Designing a minibinder against a Silvimonas DUF2185 domain-containing protein

Target sequence: MASSENQNNEQLDAKYSAHCIVSNRVLKDGARVGFLYREAADRDDDSGWCITAGDESQDYMDDVTNVSYVTLSAVLKCDSTIMNLLDSEVGAEYVRVGSSALFVRA

Starting binder sequence: LQAQKDYAQFYIDYYLGQPSESPRKAGRQLRRELQDVKEEESEEVQARMLEQIDIQMMAVNKRMRHEARRQ

In silico complex, binder last:
């Protein structure tokens, strides 16, 4: 349903327009989010969220080609299970429980 | 474009490997050194490369702040 899909995307885009740092494991490679944390914003459009699959090496995350800066809505289109976590305060950190839809605050 | 990404990645790895350097100091030094690359490429390509570096430095800064919070 193109009309219904467009409305959902517009709602996500409007509510989750702030940007985040995200691993391309999540954004491009189909991995589910496994680890995310929020820190202070570095730009006006920055939510402060850093979102990863949780299995990336430090070398992977240090490569400029493996990290993207996109809207939170773009990440939610890849993995909507983090939606209720995104209003958490700076300093928040979450780890996915196994392969479930549940996260625990670390 | 690949050669510029390799060059930028080399400088990021070098500055992240210096244990006494702060991430912000390393990022400023890296931006200064990449100005030479900027002069050799079109302005659009150079701007995209510098933005990719800025994004990586944001990620590094956030990771460093987060790890400091845990201590």
């Amino acid at each position: 349903m193109a009309s219904s899909e467009n409305q959902n995307n517009e709602q996500l885009d409007a509510k989750y327009s702030a940007h985040c740092i995200v691993s391309n494991r999540v954004l491009k490679d189909g991995a589910r989010v496994g680890f995310l944390y929020r820190e202070a914003a570095d730009r006006d459009d920055d939510s402060g969220w850093c979102i990863t699959a949780g299995d990336e090496s430090q070398d992977y995350m240090d490569d400029v080609t493996n990290v993207s800066y996109v809207t939170l809505s773009a990440v939610l289109k890849c993995d909507s299970t983090i939606m209720n976590l995104l209003d958490s305060e700076v300093g928040a950190e979450y780890v996915r429980v196994g392969s479930s839809a549940l996260f625990v605050r670390a | 474009l690949q050669a510029q990404k390799d060059y930028a990645q080399f400088y990021i790895d070098y500055y992240l490997g210096q244990p006494s350097e702060s991430p912000r100091k390393a990022g400023r030094q890296l931006r200064r050194e990449l100005q030479d690359v900027k002069e050799e490429e079109s302005e659009e390509v150079q701007a995209r490369m510098l933005e990719q570096i800025d994004i990586q430095m944001m990620a590094v800064n956030k990771r460093m702040r987060h790890e400091a919070r845990r201590q």

All structures and outcomes here come from computational prediction, and none has been tested experimentally.

Does K62L+R63M affect how the starting design binds the target? It seems to: predicted binding weakens greatly, and the candidate has no reliable placement. Binder K62 formed salt bridges with target D42 and D46, while binder R63 paired with target D62. Leucine and methionine are uncharged, so leaving these acids without partners is a plausible cause, though the two substitutions cannot be judged separately.

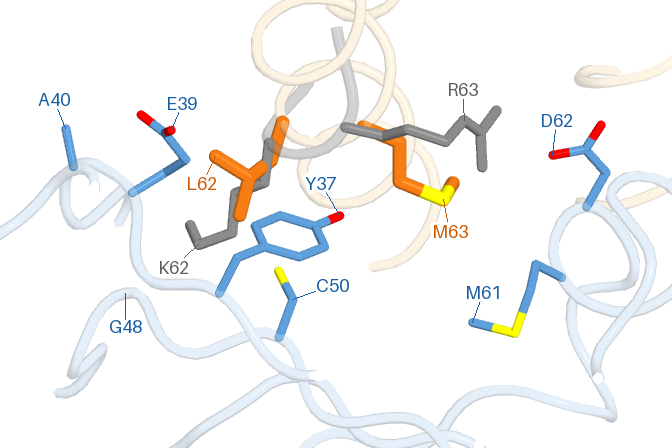
K62L+R63M overlaid on the earlier pose near target E39, A40 and D62, with old side chains gray, new ones orange and target residues blue. These views use one predicted model apiece and draw its polar contacts as dashes; the text goes by what most predictions agree on, which may be fewer bonds.

What is the binding outcome of Q9E+K62R? No meaningful shift is predicted. Binder R62 keeps the salt bridges to target D42 and D46, reaches Y37, and hydrogen bonds to the backbone of G48 and W49 instead of A40. However, binder E9, in the first helix, puts negative charge near target D63, and binder Q56 and M58 lose some contact. Gains and losses may cancel, and the starting sequence remains the working design.

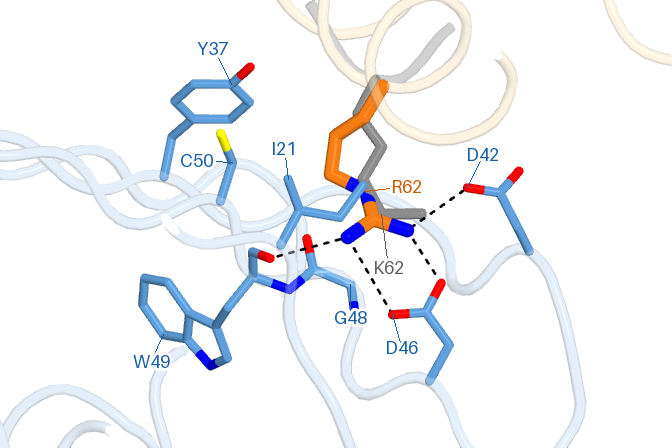
K62R among target I21, Y37, D42, D46, G48 and W49.

Will the target be bound less tightly after M58L+H66Q? Yes, far less tightly by prediction, with no dependable pose. In the binder's third helix, M58 lay against target I21, D42, R43, D46 and Y69, and H66 hydrogen bonded to target E39 and E93 while resting on Y37. Branched leucine may fit poorly where flexible methionine sat, and glutamine lacks histidine's ring. Either could be responsible.

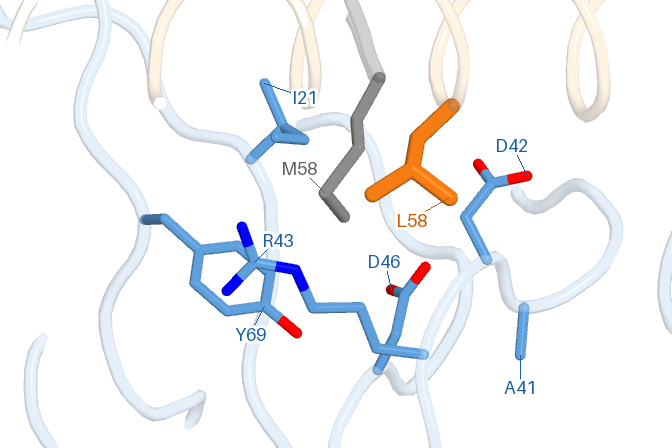
M58L overlaid on the earlier pose beside target I21, D42, R43, D46 and Y69.

Does the D13E+K62R candidate retain, exceed or fall short of the working design's binding? It is predicted to retain it. Binder position 13 has no lasting target contact with either acid. Binder R62 again bridges to target D42 and D46 and bonds to the G48 and W49 backbone, while binder Q56 loses its hydrogen bond to target D62. Arginine appears to be an acceptable stand-in for lysine, but neither substitution is kept.

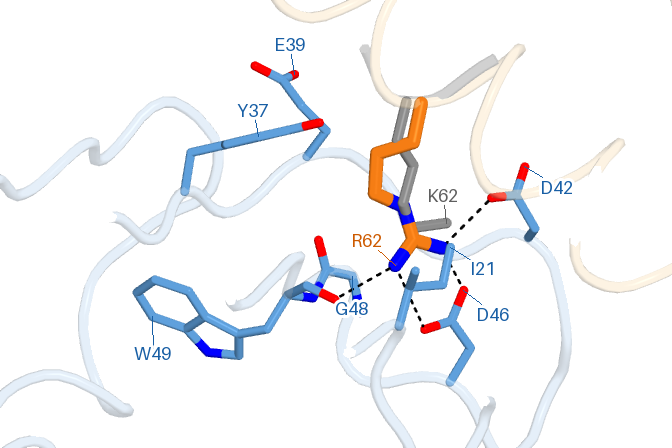
K62R with target Y37, E39, D42, D46, G48 and W49.

Would D13H+H66Y be worth keeping for binding purposes? No, predicted binding declines sharply, and the model cannot place the candidate with confidence. Binder D13 made no persistent contact, so suspicion falls on replacing binder H66, which bonded to target E39 and E93, with a bulkier ring. Still, an indirect effect of position 13 cannot be excluded.

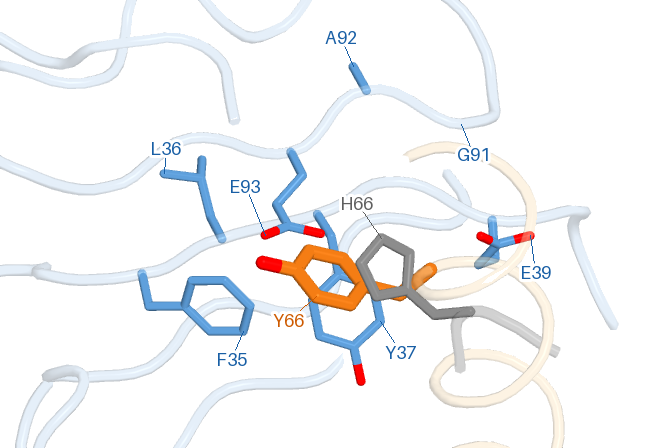
H66Y overlaid on the earlier pose near target F35, Y37, E39 and E93.

What happens to affinity when Q56Y+K62R is introduced? Predicted affinity rises, and this candidate becomes the working design. Binder Y56 gives up glutamine's hydrogen bonds to the backbone of target M61 and D62 but still lies against D62 and V64, where a broad ring may bury more surface. Binder R62 repeats its salt bridges and backbone bonds. Since K62R made little difference with other partners, tyrosine is the likelier contributor, although it is not tested alone.

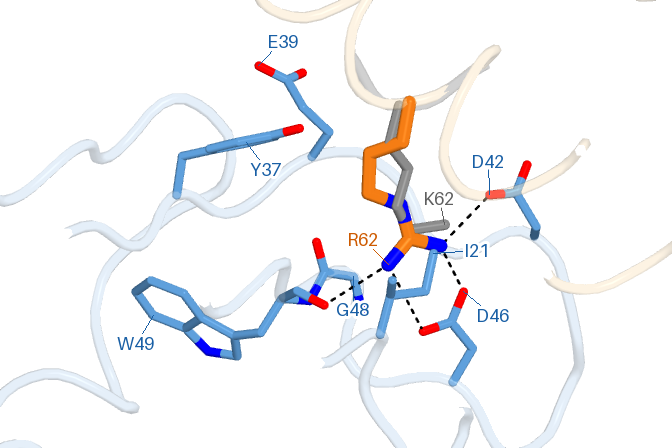
K62R beside target I21, Y37, D42, D46, G48 and W49.

Does Q52L+H66Y affect how the binder binds? It seems to: predicted binding improves greatly, and both substitutions enter the working design. Binder Q52 bonded to the backbone of target V64 and V67, whereas L52 has no lasting contact. Binder Y66 rests on target F35 and Y37, keeping the hydrogen bond to E93 but losing the one to E39.

The pose also shifts. Binder Y56 leaves target D62, and the second helix engages, with binder S22 and K25 meeting target D62 and binder Q29 bonding to target D63. This rearrangement may explain the gain. H66Y fared badly alongside D13H, so its effect cannot be read apart from the surrounding sequence.

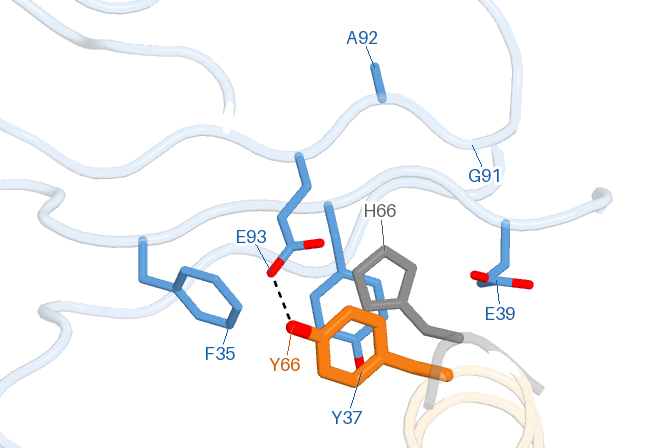
H66Y with target F35, Y37, E39 and E93.

What is the binding outcome of D54E+A59S? A predicted reduction, so the working design stands. Binder position 54 goes from no regular contact to merely brushing target R43. Binder S59 touches target I21 as alanine did, and binder R69 gains packing against target E39. A polar hydroxyl may suit the nonpolar I21 poorly, and serine is less favorable in a helix, but the contacts show no clear loss.

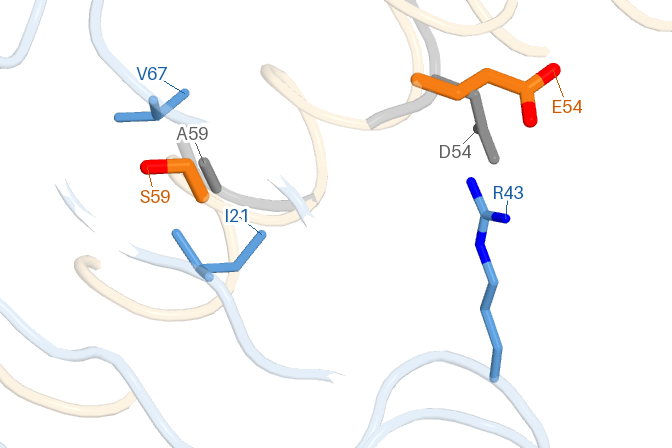
D54E+A59S near target I21, R43 and V67.

Will the target be bound less tightly after K25R+R70A? Yes, the prediction is much weaker binding. Binder R25 keeps lysine's salt bridge to target D59 and adds one to D62. Binder R70 only grazed target E93, and alanine loses that touch. The contacts do not explain so large a drop, although removing positive charge near an acidic surface could contribute.

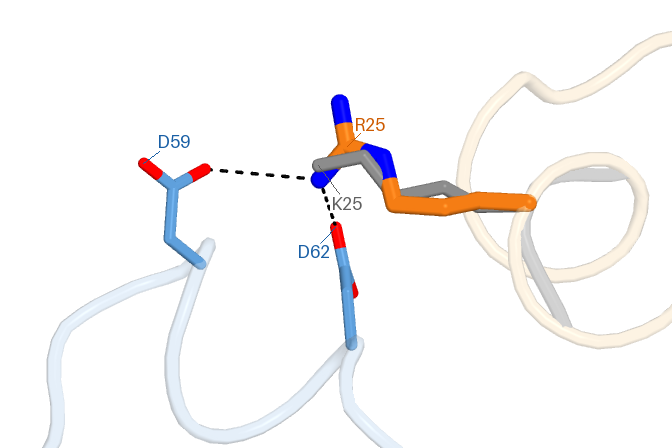
K25R beside target D59 and D62.

Does the A59Q+R62A candidate retain, exceed or fall short of the working design's binding? It falls far short in the prediction and has no trustworthy pose. Alanine at binder position 62 cannot make arginine's salt bridges to target D42 and D46 or its bond to the W49 backbone. Glutamine at binder position 59 may also crowd target I21, where alanine fitted.

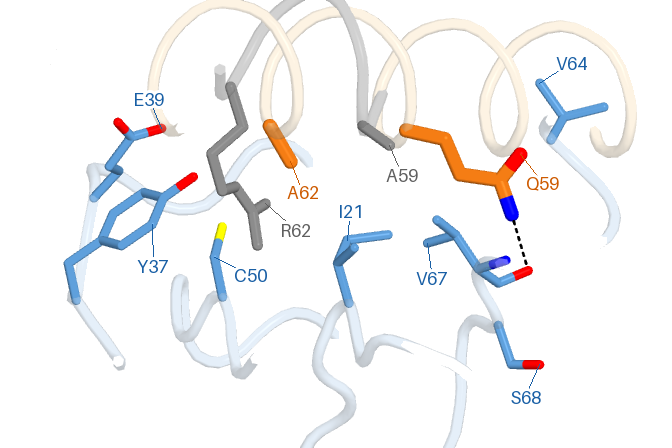
A59Q+R62A with target I21, Y37, E39, C50 and V67.

Would E33L+Y66H be worth keeping for binding purposes? Yes, predicted binding improves, and this becomes the working design. The restored binder H66 keeps contact with target F35 and Y37 and the hydrogen bond to E93, and also packs against E39. Binder L33, in the second helix, only skims target V64 and T65, where glutamate skimmed T65. Binder R63 gains contact with target M61. The smaller ring may fit better, or shedding a negative charge may help against this acidic target.

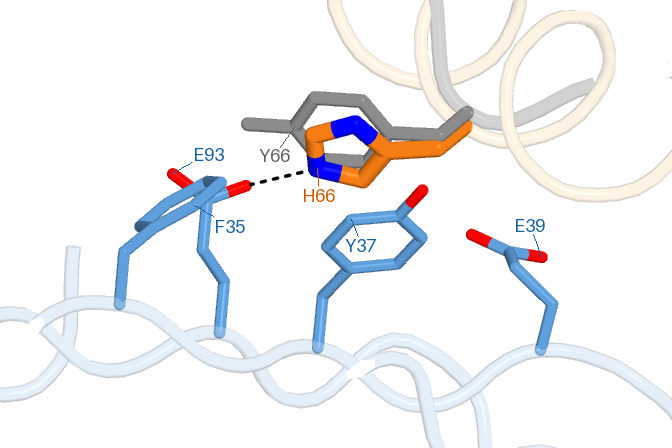
Y66H among target F35, Y37, E39 and E93.

What happens to affinity when L33D+R62L is introduced? Predicted affinity falls steeply, and no reliable pose emerges. Leucine at binder position 62 again removes the positive partner of target D42 and D46, while aspartate at binder position 33 puts a charge where leucine brushed target V64. Every candidate with an uncharged residue at 62 has fared badly, which suggests the charge matters, though each carried a second substitution.

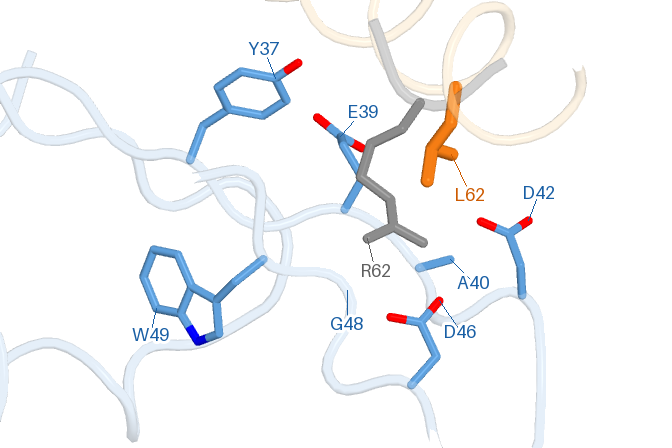
R62L overlaid on the earlier pose near target E39, D42, D46, G48 and W49.

Does Y56Q+R62K affect how the binder binds? It seems to: restoring these starting residues greatly weakens predicted binding. Binder K62 still bridges to target D42 and D46, but bonds to the backbone of A40 instead of W49. Binder Q56 touches target V64 without reaching T65 as tyrosine did. Binder L30 also loses target V64, and binder M58 loses target I21. With the salt bridges intact, poorer packing is a reasonable explanation, and the Y56 and R62 pair stays.

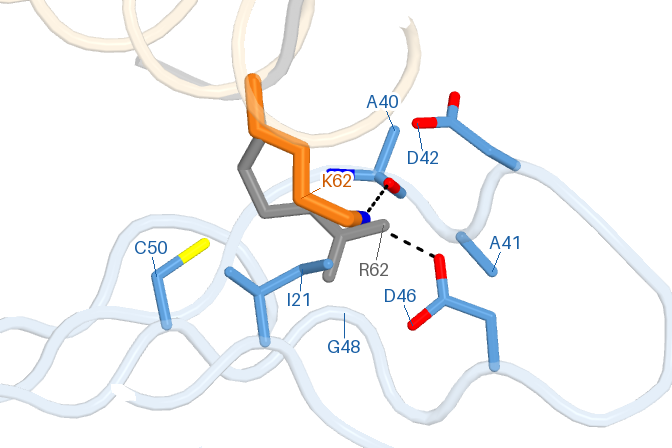
R62K with target I21, A40, D42, D46 and C50.

What is the binding outcome of L30N+M58D? A large predicted reduction, with the candidate's placement left uncertain. Binder L30 covered target V64, and binder M58 lay against target I21, D42, R43 and Y69. Both nonpolar side chains become short and polar, and aspartate could also repel target D42. Since the M58L candidate fared badly too, methionine's length and flexibility may matter as well as its hydrophobicity.

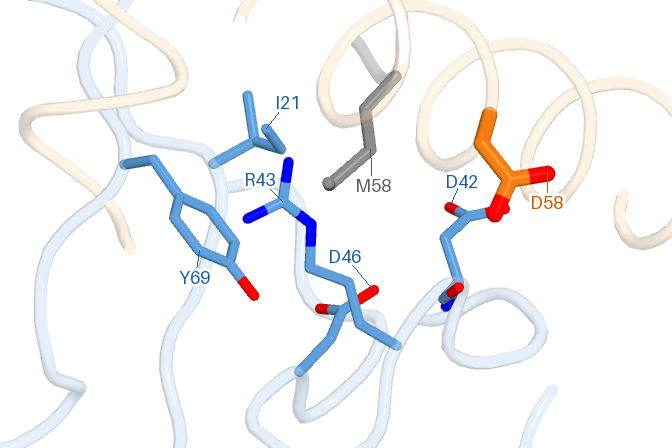
M58D overlaid on the earlier pose beside target I21, D42, R43, D46 and Y69.

Will the target be bound less tightly after K25Y+R65W? Yes, it is expected to be bound far less tightly, and the model settles on no convincing pose. Binder K25 paired with target D59 and D62, while binder R65 paired with target D42 and bonded to the A40 backbone. Bulky, neutral rings cannot replace those salt bridges, so the substitutions probably weaken the hold on separate acidic patches.

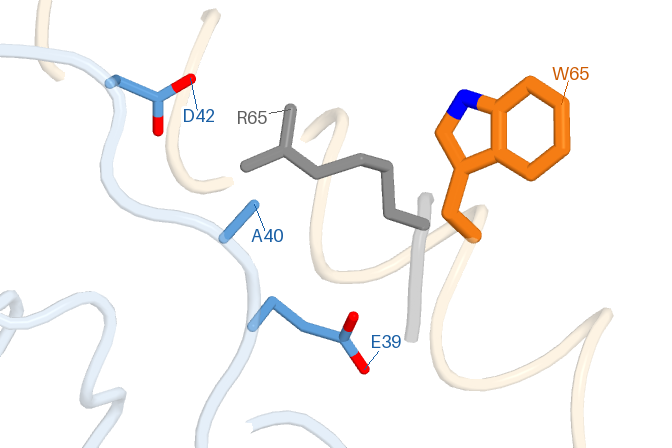
R65W overlaid on the earlier pose near target E39, A40 and D42.

Does the A3Q+R48E candidate retain, exceed or fall short of the working design's binding? It retains it, according to the prediction. Neither binder position has a lasting target contact before or after, which probably explains why even a charge reversal is tolerated. Binder R69 loses its packing against target G91, and the working design is unchanged.

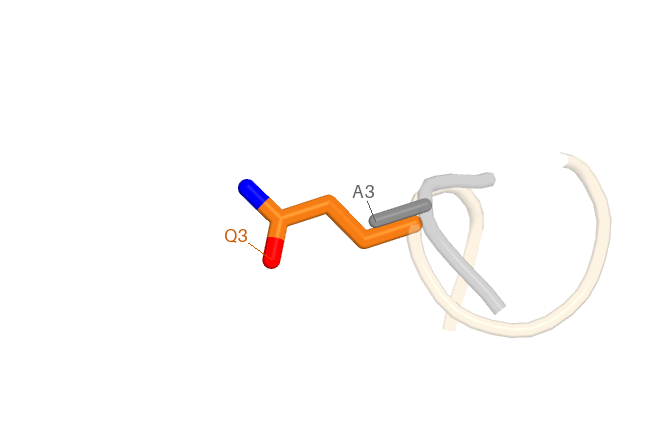
A3Q, with no target residue close enough to be drawn.

The best design overall is the working design reached with E33L+Y66H. It differs from the start by E33L+Q52L+Q56Y+K62R, with histidine back at position 66, and is predicted to bind far better through a confidently modelled interface.

Final binder sequence: LQAQKDYAQFYIDYYLGQPSESPRKAGRQLRRLLQDVKEEESEEVQARMLELIDIYMMAVNRRMRHEARRQ

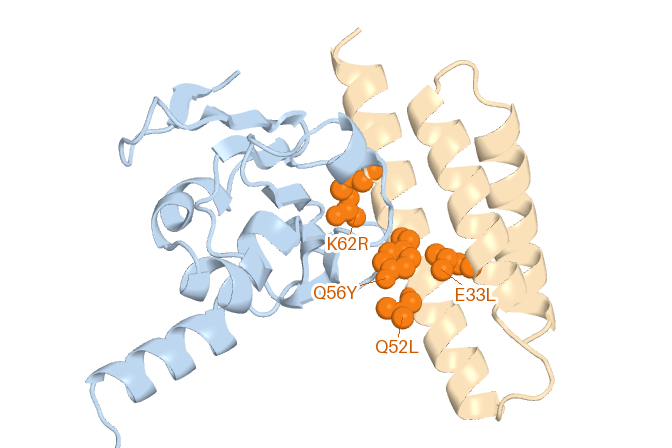
The whole final complex, with the target pale blue, the binder pale orange and side chains that differ from the start as orange spheres.

The predictions favor a binder that meets this target's acidic surface with positive side chains. On the third helix, R62 pairs with target D42 and D46, R65 with D42, R63 with D62, R69 with E39 and R70 with E93, while binder E51 supplies the opposite charge for target R43. On the second helix, K25 pairs with target D59 and D62, supported by hydrogen bonds from the polar binder residues S22 and Q29.

Between the charges, the predictions favor well-fitted packing: flexible M58 and small A59 against target I21, I55 against Y69, and aromatic Y56 and nonpolar L30 against V64. Binder position 66 suits a ring that can rest on target F35 and Y37 and hydrogen bond to E93, with histidine in the best design. Leucines at binder positions 33 and 52 accompany predicted gains despite little direct contact. Because substitutions came in pairs, individual preferences remain inferences, but the predictions argue against neutralizing the basic residues, especially at 62, replacing M58, or making positions 30 and 59 polar.